Side-chain swaps in a minibinder against RsmD

The target is the 16S rRNA (guanine(966)-N(2))-methyltransferase RsmD.

Target sequence: MIRIIAGTKKNRRVFSLPMTHHVKPISVRMRKSLFDILRPYITGSIFLDLYAGVGVVGLEALSRGAQKVVFVDKDITCLNAIKRNIKHLELESVSTVLKGDILQNLSWLNYYSPVGYDIVYMGPPYRDAQNNPLNYSLKTLSNVVEGKLLSKYGIVISQHHINEKLDTPQSLIKFRSEKYGDTIIDFFKPKKNV

Starting binder sequence: EEEVTEEEDEELAELVFRLKALLADPAKKKYLKKHPKLAAKLVKARELLQTGKFKASKKSIKAVKSMKEKVDEAVEELEEEEAQ

Nothing here is measured in an assay; all structures and effects on binding are a model's predictions.

1. Swapping E6Y and K20L into binder helix 1 makes the modelled interaction much weaker. In the starting design, E6 forms a salt bridge with target K192, and K20 forms one with target D118 while lying against target G44. Neither replacement is charged, and the model cannot place the variant reliably. Losing the charge pairs may contribute, but the effects of the two swaps cannot be separated. The starting design remains the baseline.

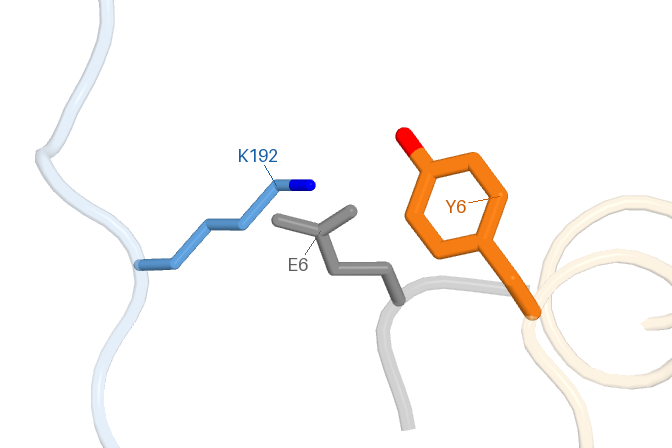
E6Y near target K192, with the variant laid onto the earlier pose (old side chain gray, new one orange, target residues blue). Each close-up shows one of several predicted models, with close polar atoms joined by dashes; the text follows the consensus of the predictions, so the two can differ.

2. With A13L in helix 1 and K68M in helix 4, the binder scores above the baseline. Leucine rests on target Y153, as alanine does, while position 68 has no consistent target contact in either form. Binder L12 loses its packing on target Y153, and binder K20 its packing on target D118, so the contacts do not explain the gain. Both swaps are carried forward.

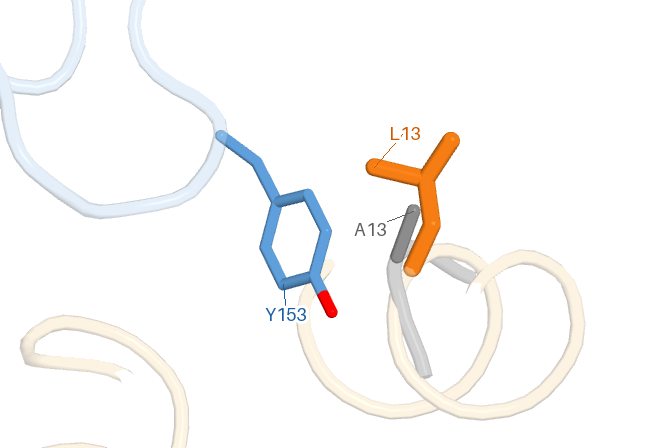
A13L beside target Y153.

3. E1K, at the binder's N-terminus, leaves predicted binding essentially unchanged. The glutamate lies against target K152, whereas the lysine finds no lasting partner, suggesting that this loop contact is dispensable. The baseline keeps E1.

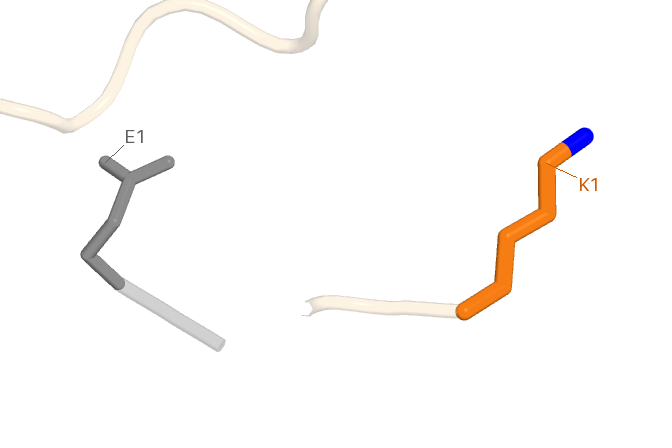
E1K, with the old binder laid onto the new pose and no target residue near enough to draw.

4. Q50V in helix 3 and G52S in the following loop make the binder far less likely to bind, by the model. Q50 contacts target V115, hydrogen-bonds to target D118 and shares a backbone hydrogen bond with target K152, which G52 only grazes. The variant has no dependable pose. Valine cannot supply the side-chain hydrogen bond, and serine may restrict the loop; either could be responsible. Both are dropped.

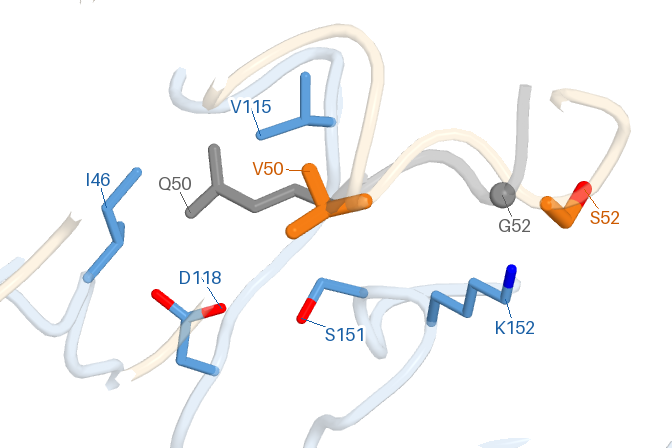
Q50V and G52S with target I46, V115, D118, S151 and K152.

5. The pair D9W (helix 1) and E47L (helix 3) scores about level with the baseline. Tryptophan gives up aspartate's hydrogen bond to target Y153, but spreads over target K152, Y153 and P190 through K192, and bonds to the P190 backbone. L47 only brushes target V115, against which E47 packs. Binder V4 and E6 also gain contacts with target K192, and binder E10 a salt bridge to target K189. The broader footprint brings no net predicted benefit, and neither swap is kept.

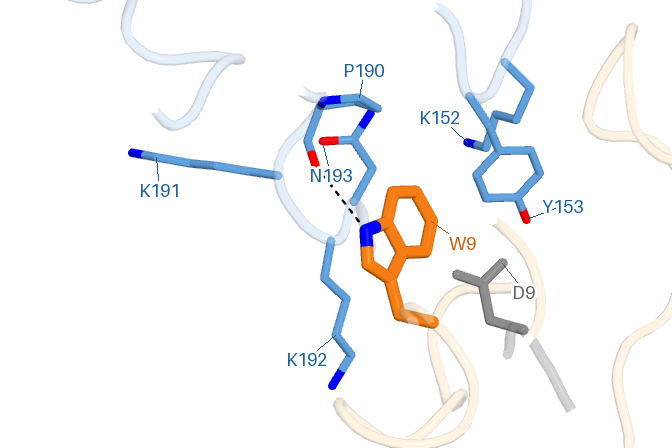
D9W with target K152, Y153 and P190 through N193.

6. K20M, in helix 1, is predicted to boost binding. Lysine touches target G44 and forms a salt bridge with target D118; methionine packs against both. Along the same helix, D9, E10 and L12 gain contacts with target K192, K189 and Y153, respectively. A flexible, uncharged chain may fit here without the cost of stripping water from lysine's amino group. M20 joins the baseline.

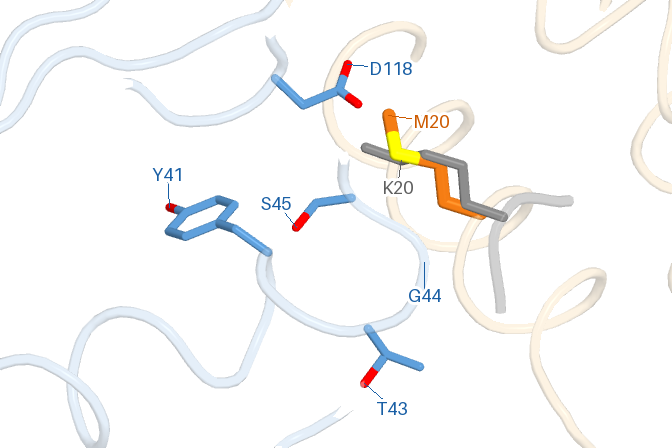
K20M with target Y41, T43, G44, S45 and D118.

7. The variant carrying F17R in helix 1 and G52W in the loop after helix 3 is far inferior by the score. F17 sits against target Y41 and Y153, and G52 lies at the fringe of target K152. No trustworthy pose emerges after the swaps. A charge between the tyrosines or a bulky ring in the loop could each be disruptive, and the baseline stands.

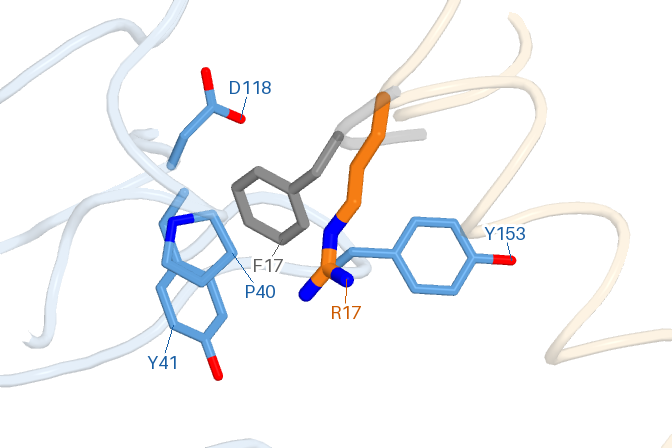
F17R with target P40, Y41, D118 and Y153.

8. E47W, in helix 3, makes no appreciable difference to the modelled interaction. Glutamate and tryptophan both only skim target V115, although binder F17 gains a contact with target D118. Position 47 seems too peripheral for added bulk to help, and the swap is not retained.

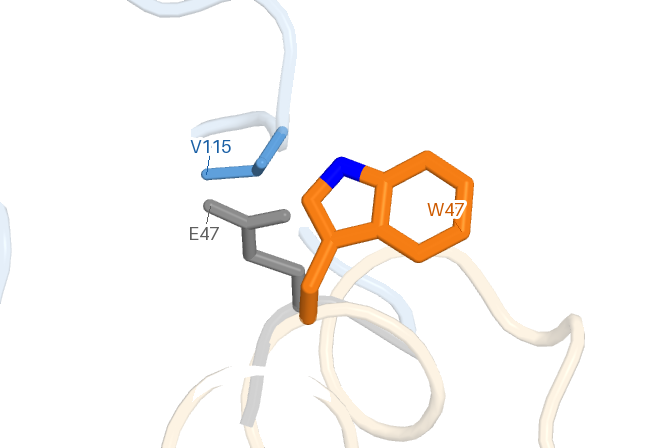
E47W beside target V115.

9. Together, L13V and Q50I are predicted to diminish binding sharply. In the baseline, L13 meets target Y153, while Q50 engages target V115, S151, K152 and D118. The variant cannot be positioned with confidence. As in step 4, a beta-branched hydrocarbon replaces the side chain that hydrogen-bonds to D118, which points to position 50, though neither step isolates it. Both swaps are discarded.

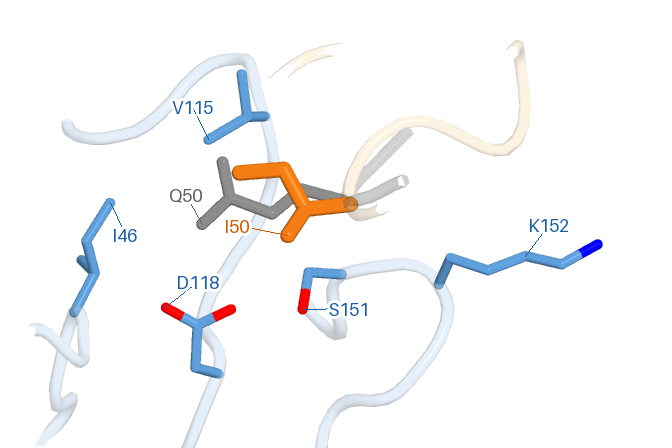
Q50I with target I46, V115, D118, S151 and K152.

10. With M20R, the binder is about as likely to bind as the baseline, by the model. Arginine keeps methionine's packing on target G44 and D118 and restores the salt bridge. Helix 3 gains contacts with target Q67 and V115, while helix 1 loses some with target K189, K192 and Y153. Since arginine and methionine fare alike, their shared packing probably matters more than charge. M20 stays.

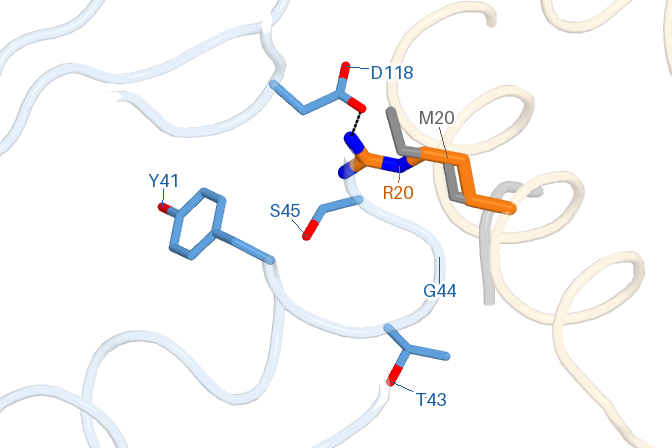
M20R with target Y41, T43, G44, S45 and D118.

11. L13H in helix 1 and L49V in helix 3 leave the score roughly where it is. Histidine takes over leucine's contact with target Y153, and V49 settles against that ring, which L49 hardly reaches. Binder E47 regains target V115, but binder E10 loses its salt bridge to target K189. Position 13 appears to tolerate a polar ring, at least alongside V49. The baseline is unchanged.

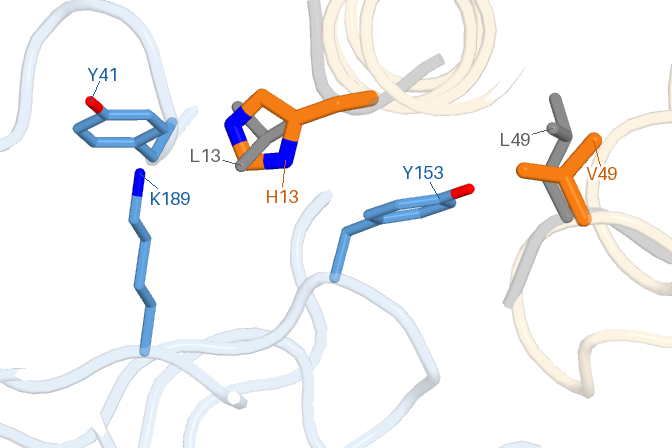
L13H and L49V with target Y41, Y153 and K189.

12. The adjacent helix 1 swaps M20H and A21L score far below the baseline. M20 lies on target G44 and D118, and A21 on target T43; the variant yields no reliable pose. The helix may approach this target loop too closely for a rigid ring at 20 or a larger residue at 21. Neither swap is adopted.

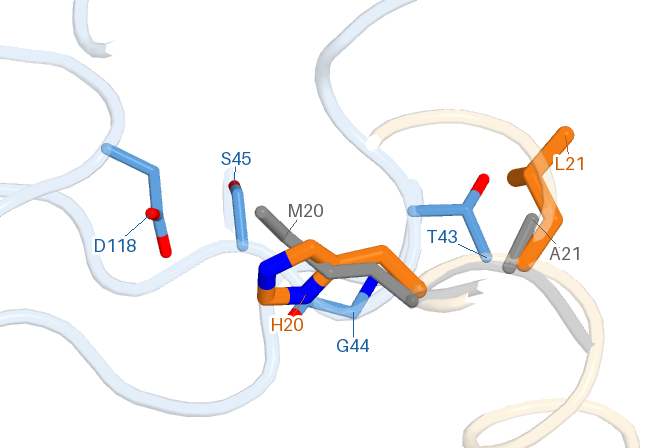
M20H and A21L, laid onto the earlier pose, with target T43, G44, S45 and D118.

13. After L12V and L13I in helix 1, the modelled interaction gets weaker. Both positions still touch target Y153, but binder D9 loses its hydrogen bond to that tyrosine and its contact with target K192, and binder E10 parts from target K189. Beta-branched residues suit helices less well than leucine and may shift this segment. The baseline keeps both leucines.

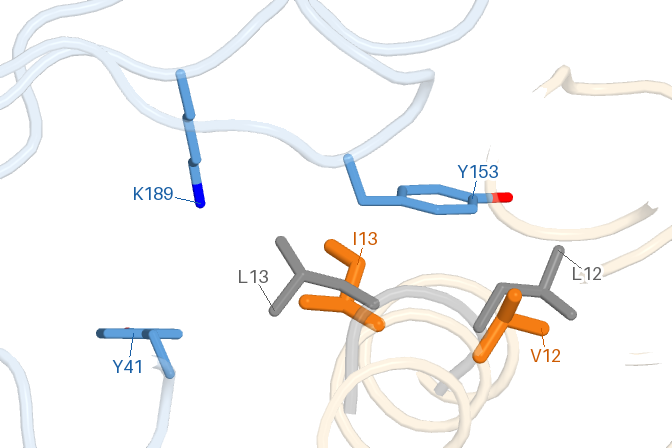
L13I and L12V with target Y41, Y153 and K189.

14. Combining L12M and F17H in helix 1 gives a design greatly inferior by the score. M12 scarcely reaches target Y153, and H17 keeps target Y41 but loses Y153. Also gone are the links from binder D9, E10 and M20 to target Y153, K189 and D118, respectively. Poorer hydrophobic cover of Y153 plausibly loosens the whole helix, though either swap could cause this. Both are rejected.

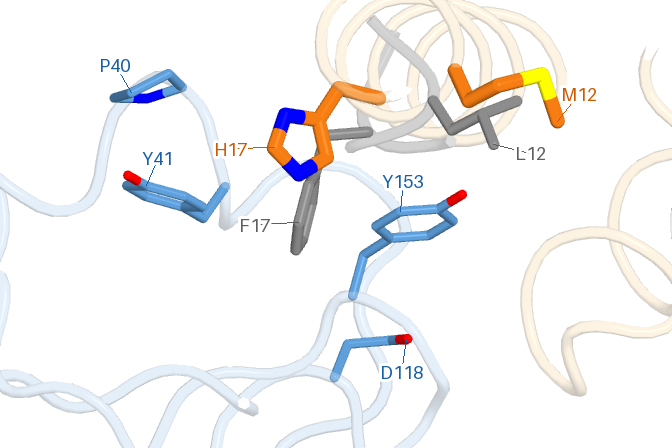
F17H and L12M with target P40, Y41, D118 and Y153.

15. L13A and Q50R make the modelled interaction stronger. Alanine, the starting residue at 13, still contacts target Y153. R50 preserves glutamine's packing on target V115 and S151 and its backbone bond to target K152. It also turns the hydrogen bond with target D118 into a salt bridge, reaches target I46, and hydrogen-bonds to target Q67 and the G44 backbone. Binder E10 loses its bridge to target K189. Arginine's length and multiple hydrogen-bond donors offer a plausible explanation, but the swap is not tested alone. Both swaps enter the baseline.

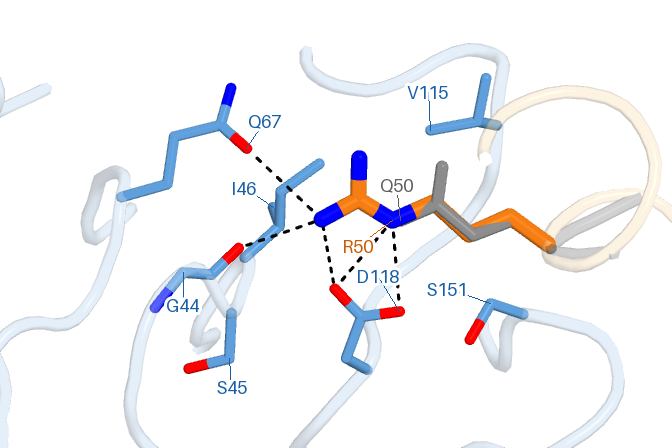
Q50R with target G44, S45, I46, Q67, V115, D118 and S151.

16. F17Y in helix 1 and E77K in helix 4 are predicted neither to boost nor to diminish binding. Tyrosine retains the packing on target Y41 and Y153 and adds hydrogen bonds to the backbone of target D118 and Y153. These may only repay the cost of desolvating the hydroxyl. Position 77 makes no persistent target contact before or after. Neither swap is taken up.

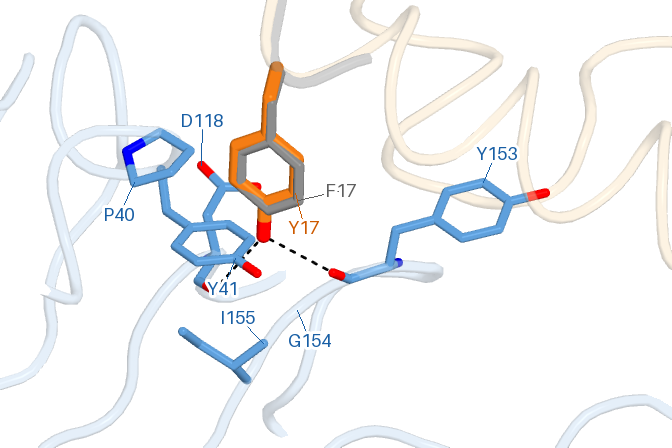
F17Y with target P40, Y41, D118 and Y153 through I155.

The best design comes from step 15. It scores far above the start, has a confidently predicted interface, and carries K20M, Q50R and K68M, with position 13 back at alanine.

Final binder sequence: EEEVTEEEDEELAELVFRLMALLADPAKKKYLKKHPKLAAKLVKARELLRTGKFKASKKSIKAVKSMMEKVDEAVEELEEEEAQ

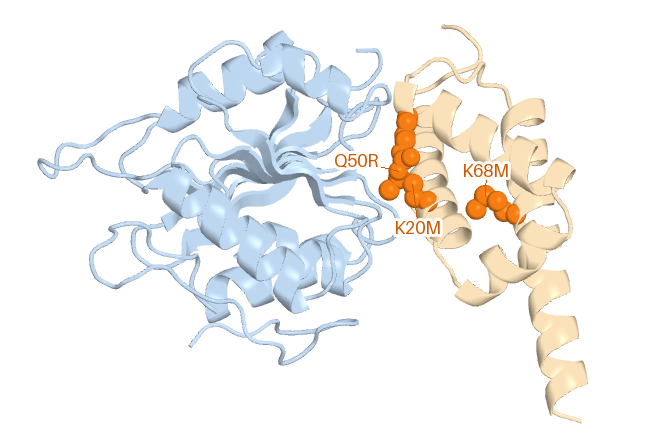
The final complex, with the target pale blue, the binder pale orange and side chains that differ from the start as orange spheres.

The predictions favor a binder that covers target Y153 and approaches target D118 from both helix 1 and helix 3. Binder L12, A13, V16 and F17 pack around Y153, and binder D9 hydrogen-bonds to it. Position 17 accepts phenylalanine or tyrosine, while position 13 appears more permissive. Position 20 favors a long, flexible side chain, methionine or arginine, lying on target G44 and D118. At position 50, the best design uses arginine to combine packing on target V115 with polar bonds to target D118, Q67 and G44.

The model appears to disfavor beta-branched hydrocarbons at binder position 50 or at 12 and 13 together, arginine or histidine at 17, and histidine at 20 combined with leucine at 21, although all of these inferences rest on paired swaps. Extra bulk at 9 or 47 and charge reversal at the N-terminus bring no predicted gain.